# Mutational analysis of an antibody Fv directed at a DUF4258 protein

The target was a DUF4258 domain-containing protein from Gammaproteobacteria (residues unprefixed): MKKNNPQGTVVFTLSEYTARKIINDLAENHTDRIRWSKHIKERMLERGVTTGQVLALLKSKRSVFREGPYLEINGDWKFNIKGMAAGSIIELSVAIKNHNDNPTSILITVWVH

The starting Fv, numbered sequentially along its heavy (H:) and light (L:) chains, was: VH: QVQLQQSGTELVMPGASVKMSCKASGYTFLLYRIHWVKQRPGQGLEWIGSIDPEEDEISHNEKFKGKATLTVDESSSTAYMQLSSLTSEDSAVYFCSRRLPNGNAMAYWGQGTSVTVSS VL: DIVLTQSPAILSVSPGERVSFSCRASQNINNFLHWYQQRTNESPRLIIKYASESVSGIPSRFSGSGSGTDFTLSINSVESEDIADYYCQQTIQYPVTFGGGTKLELK

Predicted structure:
Amino acid sequence: MKKNNPQGTVVFTLSEYTARKIINDLAENHTDRIRWSKHIKERMLERGVTTGQVLALLKSKRSVFREGPYLEINGDWKFNIKGMAAGSIIELSVAIKNHNDNPTSILITVWVH
Amino acid sequence: QVQLQQSGTELVMPGASVKMSCKASGYTFLLYRIHWVKQRPGQGLEWIGSIDPEEDEISHNEKFKGKATLTVDESSSTAYMQLSSLTSEDSAVYFCSRRLPNGNAMAYWGQGTSVTVSS
Amino acid sequence: DIVLTQSPAILSVSPGERVSFSCRASQNINNFLHWYQQRTNESPRLIIKYASESVSGIPSRFSGSGSGTDFTLSINSVESEDIADYYCQQTIQYPVTFGGGTKLELK
Repeated sequence: MKKNNPQGTVVFTLSEYTARKIINDLAENHTDRIRWSKHIKERMLERGVTTGQVLALLKSKRSVFREGPYLEINGDWKFNIKGMAAGSIIELSVAIKNHNDNPTSILITVWVH
Repeated sequence: QVQLQQSGTELVMPGASVKMSCKASGYTFLLYRIHWVKQRPGQGLEWIGSIDPEEDEISHNEKFKGKATLTVDESSSTAYMQLSSLTSEDSAVYFCSRRLPNGNAMAYWGQGTSVTVSS
Repeated sequence: DIVLTQSPAILSVSPGERVSFSCRASQNINNFLHWYQQRTNESPRLIIKYASESVSGIPSRFSGSGSGTDFTLSINSVESEDIADYYCQQTIQYPVTFGGGTKLELK
């Protein structure tokens, strides 16, 4: 078994536990590394979801993974998480870039259940 | 269940353009790229490109840059591909596809749109 | 671009025989190799993902192996419904590429 190659050597899995730890840390300590897509901003307005609700879900240690994590061709890890935030059940679609090295996240879209 | 329904057969003249559609249902359209694949008669599969409906971000096979234009309409959950300056080389079946929920393999495919460019 | 070379171009077999399909990549693609079946006048159908992982709804007679640059798809006992073209695909990087295909025929 040979060493991982940073350019595209793949960690076969990113566990839900590790993915949650990353987004918890970003939301708690590194909000400057959270990118809010144009689409999530539009969906938040349409669906009445606040920034505070999204951040609360990202910080949650009890969020539930609905899809993923899975590795996209460009090297990003994508997943959906769902949970209660300020009285609403919301679900986020999230991508993580550089999960092993100063990760950043992209918030893609949001639903209300 | 996930379905990708493609538009019907096109018979077109050389030099013209054609625009085909891929209507998605059974899933949240914004979450998944739509890939386009060309298959000439009796030949293999060739990836044209893909579009991310959320960001309108396109990845093209360089071979098809300028030939194929990829767009989406979120309100109708429909992806489109327009082929321009058609030649006989463009006569093929064109598929749209979508990946697995937890992987990059293309698990869902449209039924294909046949394009015949008359000589 | 990563080139995938499939061999042979045609496999002719009798029902019940074991067959193997070869796919070779021009560079290391780890396990980012997927196999598709395409019957005449049908869309491609995913049968093996990530070199060796099973796909829901696909008969267990299909299996895959390999990593890096050499990959194999096997059918351990061919049935008449398996008559089709088979393609490998890599998804480690853009552009996504397919092999040229192997046609499976009945004798």

Every structure described here, and every gain, loss or neutral effect, was a computational estimate rather than a measurement.

## The CDR3 loops and their neighbours

The first candidate, L:Q93W, was predicted to underperform its parent, the starting Fv. The CDR-L3 glutamine had only grazed I73, and with tryptophan there the complex could not be modelled reliably. The large indole may have been hard to accommodate, and the mutation was dropped.

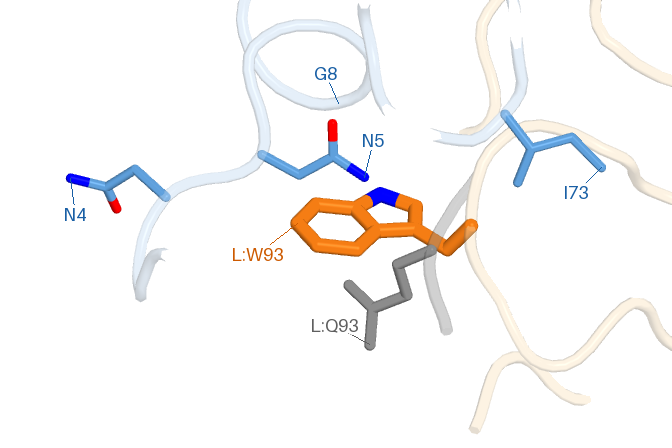
L:Q93W near target N4, N5, G8 and I73, with the old side chain in gray, the new one in orange and target residues in blue. In every panel, a dashed line is a polar contact in that particular model; only those that persist from model to model count as bonds in the text.

When H:P101R/L:Y94V was assessed, it was predicted to outperform the parent and took its place. In CDR-H3, a proline that skimmed E67 and Y70 became an arginine salt-bridged to E67, while the smaller valine preserved the CDR-L3 contact with I73. The pose shifted, bringing H:R33 against E72, H:H35 against I73 and L:I92 against V11. Charge pairing and a closer fit around I73 could both have contributed.

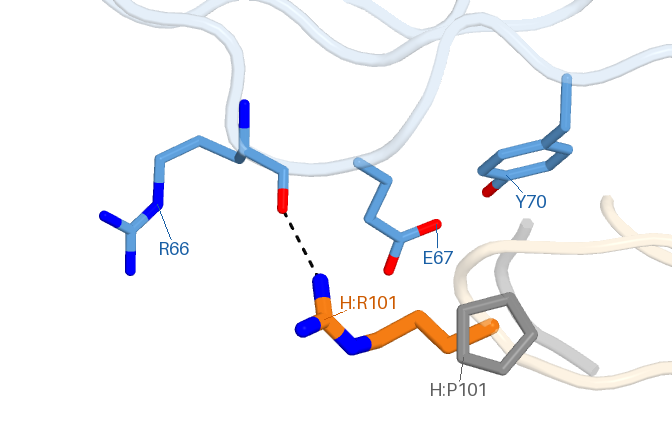
H:P101R beside target R66, E67 and Y70.

The predicted interaction between the target and the H:E54Y/H:R99F variant suffered severely. H:E54 in CDR-H2 had hydrogen-bonded to S37, and H:R99 in CDR-H3 had made a hydrogen bond to Y70 and a salt bridge to E72. No dependable pose emerged, perhaps because neutral aromatic rings could not replace these polar contacts, and the parent was kept.

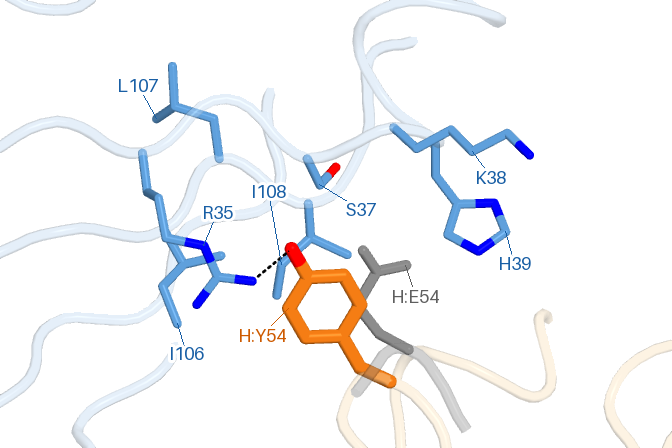
H:E54Y among target R35, S37, H39 and I108.

The mutation set H:R33K/H:R99Y/H:G103L also stood far below the parent in the predictions. It altered both arginines that met E72 and added bulk at a CDR-H3 glycine lying just against Y70. Without a trustworthy pose, lost pairing at E72 could not be distinguished from crowding of the loop.

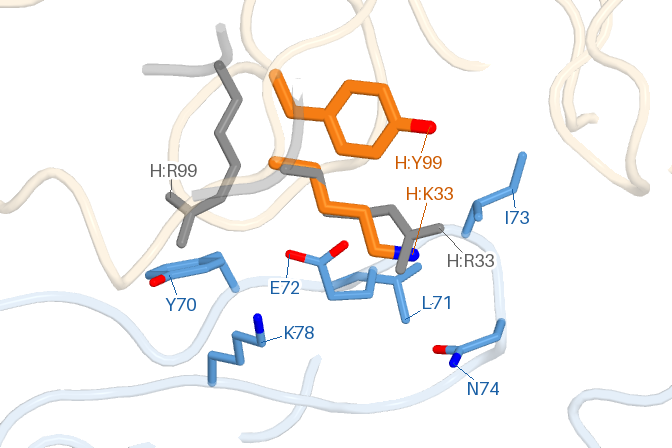
H:R99Y and H:R33K with target Y70, E72, I73 and K78.

## The CDR1 and CDR2 flanks

On assessment, H:E55D/L:S52T was predicted to outperform the parent and was carried forward. Shortening the CDR-H2 acid removed its salt bridge to R35, while the CDR-L2 position made no lasting contact as either serine or threonine. Elsewhere, H:D52 gained a salt bridge to K78 and H:L31 lost contact with T109. The new ion pair may have been better placed than the old, although neither mutation was tested alone.

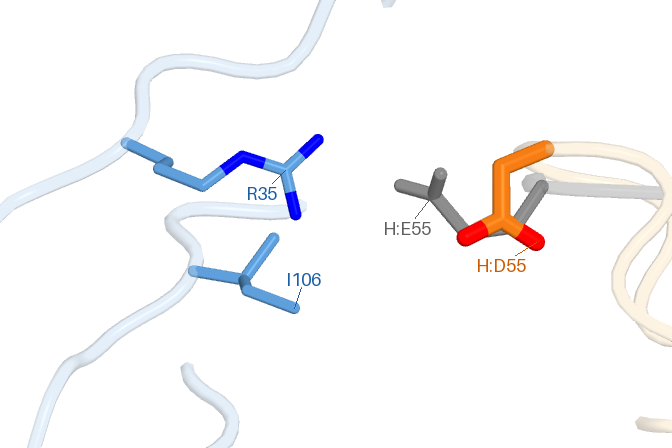
H:E55D with target R35 and I106.

The modelled interaction with the target suffered in the H:Y32H/H:R101S variant, which was discarded. Histidine lost the tyrosine's marginal contact with E67, and serine only brushed E67 and Y70 where arginine had supplied a salt bridge. The hydrogen bond from H:E54 to S37 also disappeared. Leaving E67 without a cationic partner was a plausible cause.

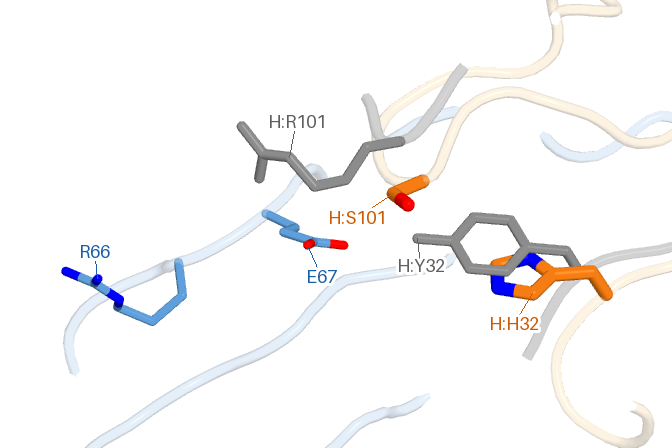
H:R101S and H:Y32H near target R66 and E67.

Set against the parent, H:L31K/L:F32R/L:T91K was computed to underperform by a wide margin. In the parent, H:L31 in CDR-H1 rested on W111, L:F32 in CDR-L1 on L71, and L:T91 in CDR-L3 on I73. The candidate could not be placed with confidence, consistent with the cost of burying charges against nonpolar side chains.

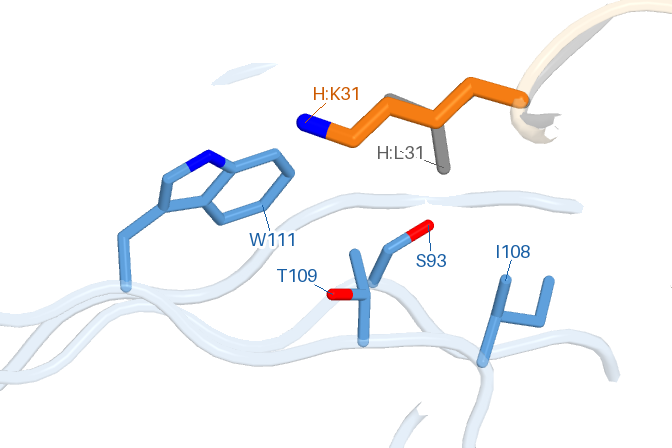
H:L31K, laid onto the parent's pose, with target S93, I108, T109 and W111.

H:L30I/H:Y32R/L:V94P was assessed next and was predicted to perform like the parent, which was retained. Isoleucine maintained the contact with H39 and proline that with I73, while H:R32 formed a salt bridge to E67. H:E54 also paired with R35 and H:E57 met N74, but H:N104 lost its packing against I73. These gains and losses may have cancelled.

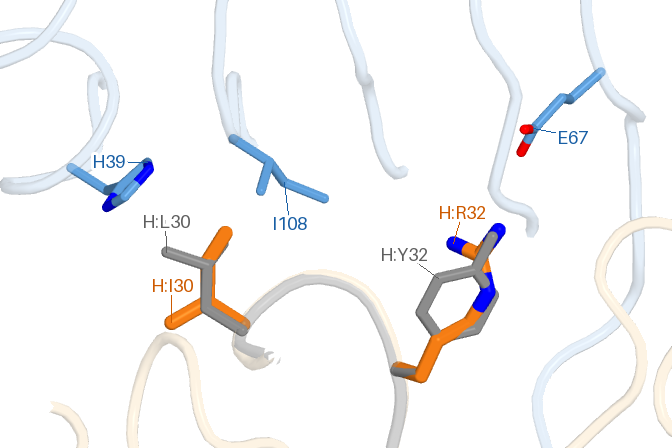
H:L30I and H:Y32R with target H39, E67 and I108.

The computed interaction between the target and the H:E57S/L:I92S/L:V94F variant suffered, so the parent stayed. The serines gave up faint contacts with N74 and L71, respectively, and phenylalanine reached across I73 to N74. In a shifted pose, H:L30 and H:E54 met I108, and H:E54 exchanged its hydrogen bond to S37 for a salt bridge to R35. Meanwhile H:H35 left I73 and L:F32 left L71, suggesting that the larger ring may have displaced other residues from this hydrophobic patch.

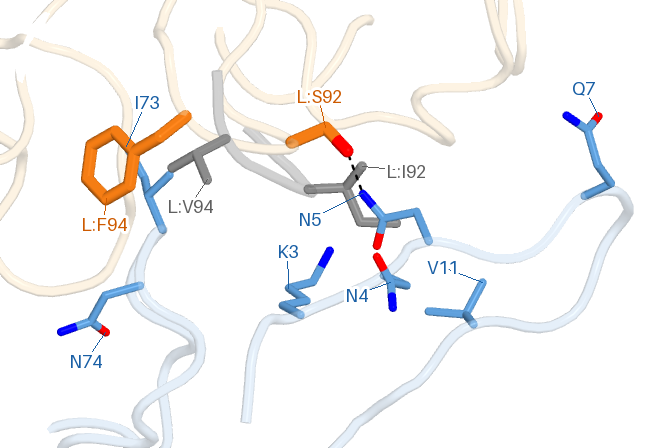
L:V94F and L:I92S with target residues including V11, I73 and N74.

The single mutation H:L31M ranked below the parent in the predictions and was not kept. Methionine lay against T109, whereas leucine had rested on W111. Although H:N102 gained contact with Y70, the H:D52 salt bridge to K78 was lost, as were the hydrogen bonds from H:E54 to S37 and H:R99 to Y70. Hydrophobicity alone thus seemed insufficient, and the branched shape of leucine probably helped seat the heavy chain.

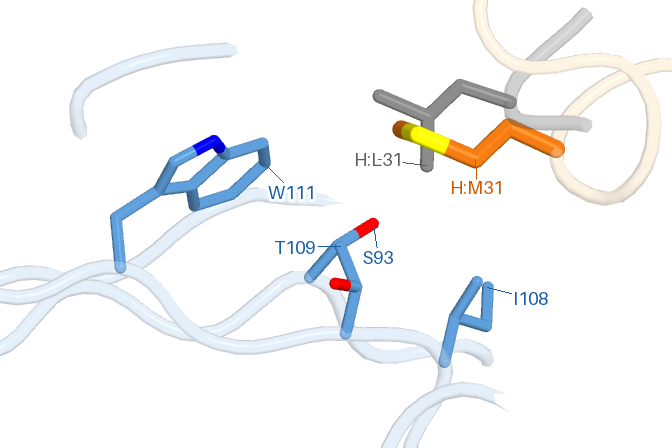
H:L31M beside target S93, I108, T109 and W111.

## Around the target segment from E67 to K78

Assessment of H:Y32R/H:R99H/L:Q93K gave a binder predicted to outperform the parent, and all three mutations were adopted. H:R32 again formed a salt bridge to E67. H:H99 stayed against Y70, without arginine's hydrogen bond to it, and engaged E72 through packing and a hydrogen bond instead of a salt bridge. The arginine had also lain close to K78, so a largely neutral histidine may have relieved repulsion. L:K93, like the glutamine before it, made no persistent contact, while L:N30 gained contact with F12 and H:E54 lost its hydrogen bond to S37. Because H:Y32R had earlier appeared in a neutral candidate, H:R99H was an attractive but unproven explanation.

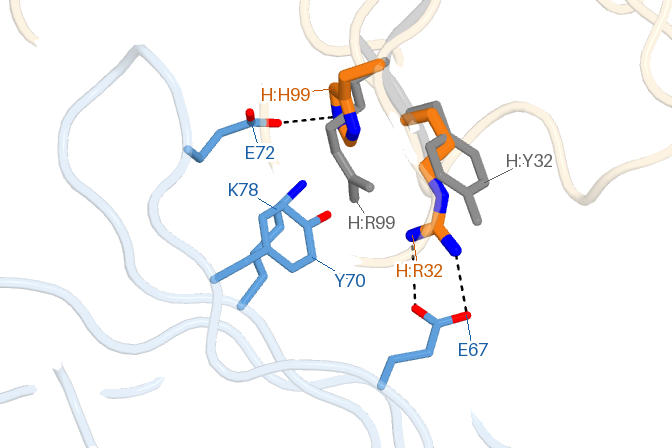
H:R99H and H:Y32R with target E67, Y70, E72 and K78.

The predicted interaction was essentially unaffected in the H:E57D/H:S59I variant, which was not carried forward. In CDR-H2, aspartate skimmed N74 as glutamate had, and isoleucine turned serine's glancing contacts with I73 and N74 into packing. The H:L31 backbone also bonded to K78, and H:E54 paired with R35. The contacts did not explain why these additions brought no benefit.

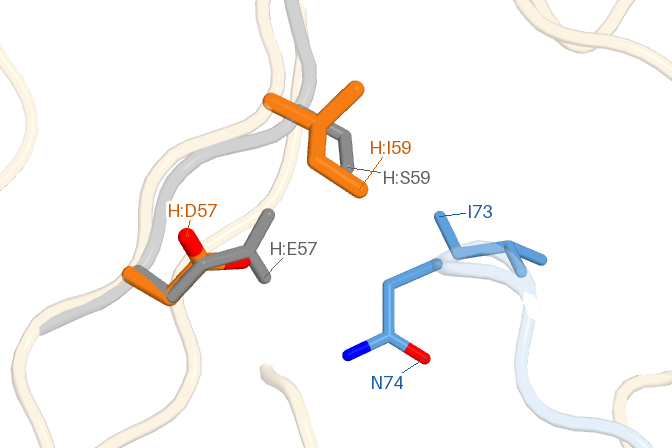
H:S59I and H:E57D beside target I73 and N74.

Relative to the parent, H:L100G stood higher in the predictions and replaced it. The CDR-H3 leucine had made no sustained contact, and glycine only grazed E67. Nevertheless, the backbones of H:N102 and H:L31 gained hydrogen bonds to E67 and K78, respectively, and H:E54 settled against S37, while H:R101 lost its salt bridge to E67. The benefit was probably indirect, with reduced bulk or greater backbone freedom letting the loop fit more closely.

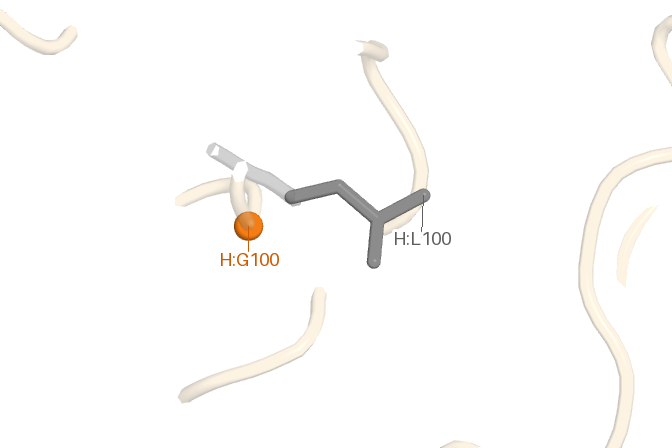
H:L100G, with no target residue near enough to be drawn.

When H:L31R/H:E57K was assessed, it was predicted to fall far short of the parent. Arginine still lay on W111 and reached E91 for a salt bridge, but the backbone bond to K78 was gone, and lysine lost the slight contact with N74. The pose moved, adding contacts with I108, V11 and I73 while separating H:R33 from I73, H:E54 from S37 and L:N30 from F12. The new ion pair apparently did not compensate for this rearrangement.

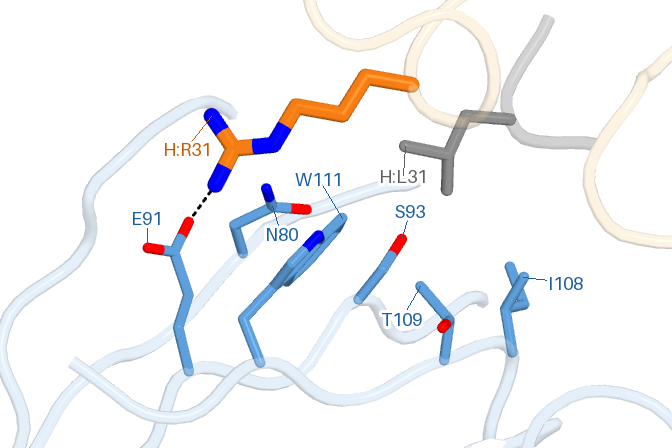
H:L31R among target N80, E91, T109 and W111.

The modelled interaction between the target and the H:N104K variant suffered greatly. This CDR-H3 asparagine had hydrogen-bonded to the L71 backbone while lying against I73, and lysine yielded no reliable pose. A short, neutral amide probably suited a site so close to the target's main chain, where a long cation would be difficult to fit or solvate.

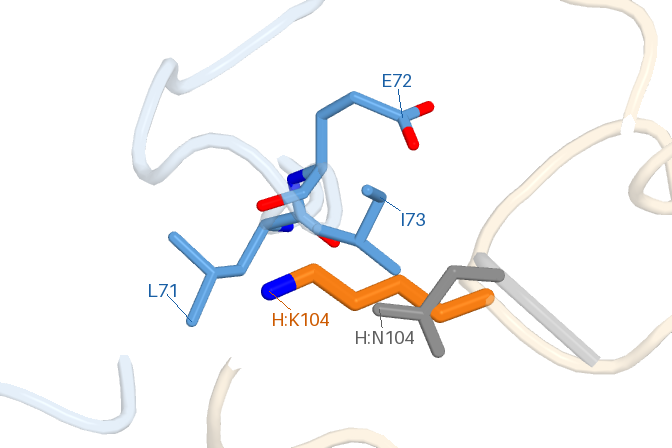
H:N104K, laid onto the parent's pose, with target L71, E72 and I73.

## CDR-H1 opposite E72 and I73

The pair H:R33T/H:G103P was computed to underperform the parent substantially. Arginine had spanned E72 and I73, whereas threonine hydrogen-bonded to E72 alone. Proline lay on L71 and I73 in place of glycine's light touch on Y70. These contacts belonged to a different pose, suggesting that the shorter side chain, the stiffer loop or both had undermined the parent's binding mode.

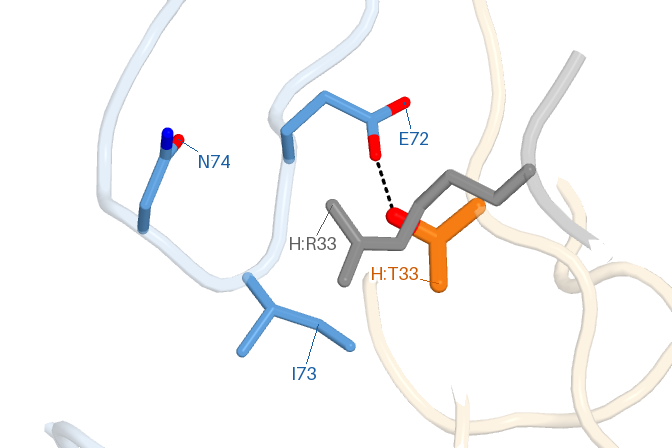
H:R33T beside target E72, I73 and N74.

H:L30F/H:R32G/H:R33G was assessed and likewise predicted to perform far worse than the parent. The glycines removed the side chains that paired with E67 and covered E72 and I73, while phenylalanine enlarged the residue facing H39. No credible pose was obtained. Stripping CDR-H1 of its arginines was a likely cause, though the phenylalanine could also have contributed.

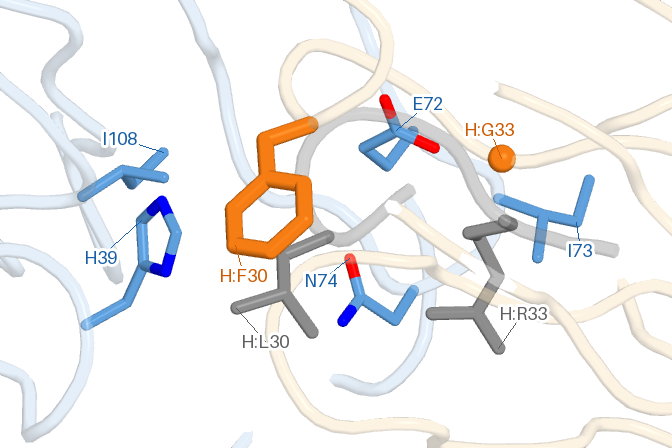
H:L30F and H:R33G with target H39, E72, I73 and I108.

The predicted interaction also suffered heavily in the H:R33Y/L:I92W variant, leaving the parent in place. Aromatic rings replaced the arginine over E72 and I73 and the isoleucine against F12, and the complex could not be positioned with any certainty. Crowding at either site, or loss of positive charge near E72, might have been responsible.

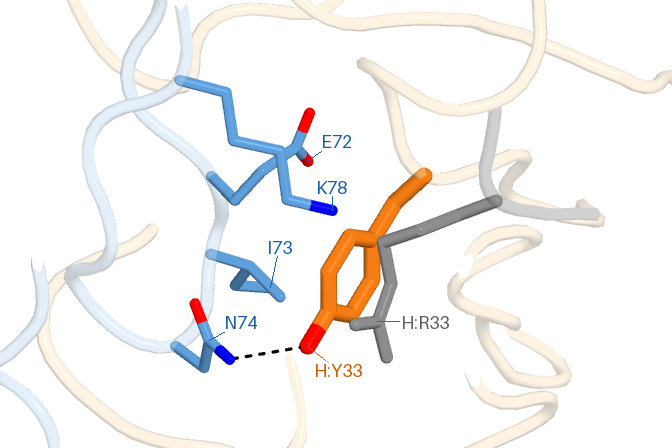
H:R33Y with target E72, I73, N74 and K78.

## The interface as a whole

The best design was the candidate produced by H:L100G, which was predicted to be far better than the starting Fv. It carried H:Y32R/H:E55D/H:R99H/H:L100G/H:P101R and L:S52T/L:Q93K/L:Y94V.

Its sequence was: VH: QVQLQQSGTELVMPGASVKMSCKASGYTFLLRRIHWVKQRPGQGLEWIGSIDPEDDEISHNEKFKGKATLTVDESSSTAYMQLSSLTSEDSAVYFCSRHGRNGNAMAYWGQGTSVTVSS VL: DIVLTQSPAILSVSPGERVSFSCRASQNINNFLHWYQQRTNESPRLIIKYATESVSGIPSRFSGSGSGTDFTLSINSVESEDIADYYCQQTIKVPVTFGGGTKLELK

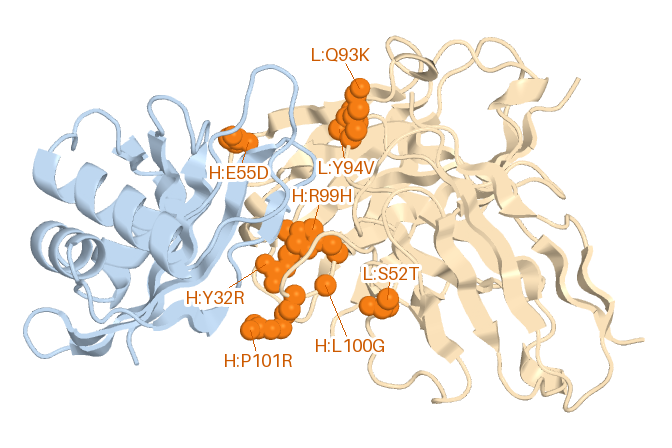
The final complex, with the target in pale blue, the binder in pale orange and side chains that differ from the start as orange spheres.

In this confidently modelled complex, the interface centred on the target segment from R66 to I73. The predictions favoured a cationic partner for E67, supplied by H:R32, along with a histidine at H:99 to meet Y70 and E72 without placing a full charge near K78. They also favoured a long arginine at H:33 across E72 and I73, although none of these three positions was varied alone. CDR-H3 fared best with glycine at H:100 and a short amide at H:104, in a conformation where H:R101, H:N102 and H:N104 bonded to the backbones of R66, G68 and L71, respectively.

Around these polar contacts, the predictions favoured nonpolar side chains of fitting size. A compact L:V94 joined H:H35 and H:W47 around I73, L:F32 covered L71 and shared F12 with L:I92 and L:N30, and the branched H:L30 and H:L31 met H39 and W111. The predictions disfavoured methionine at H:31 and lysine at H:104, as well as combinations that put new charges on the hydrophobic patches, aromatic substitutions other than histidine at H:33, H:99 or L:92 to L:94, or larger residues at H:G103. Extra peripheral contacts, such as those to R35 and N74, offered no evident predicted advantage.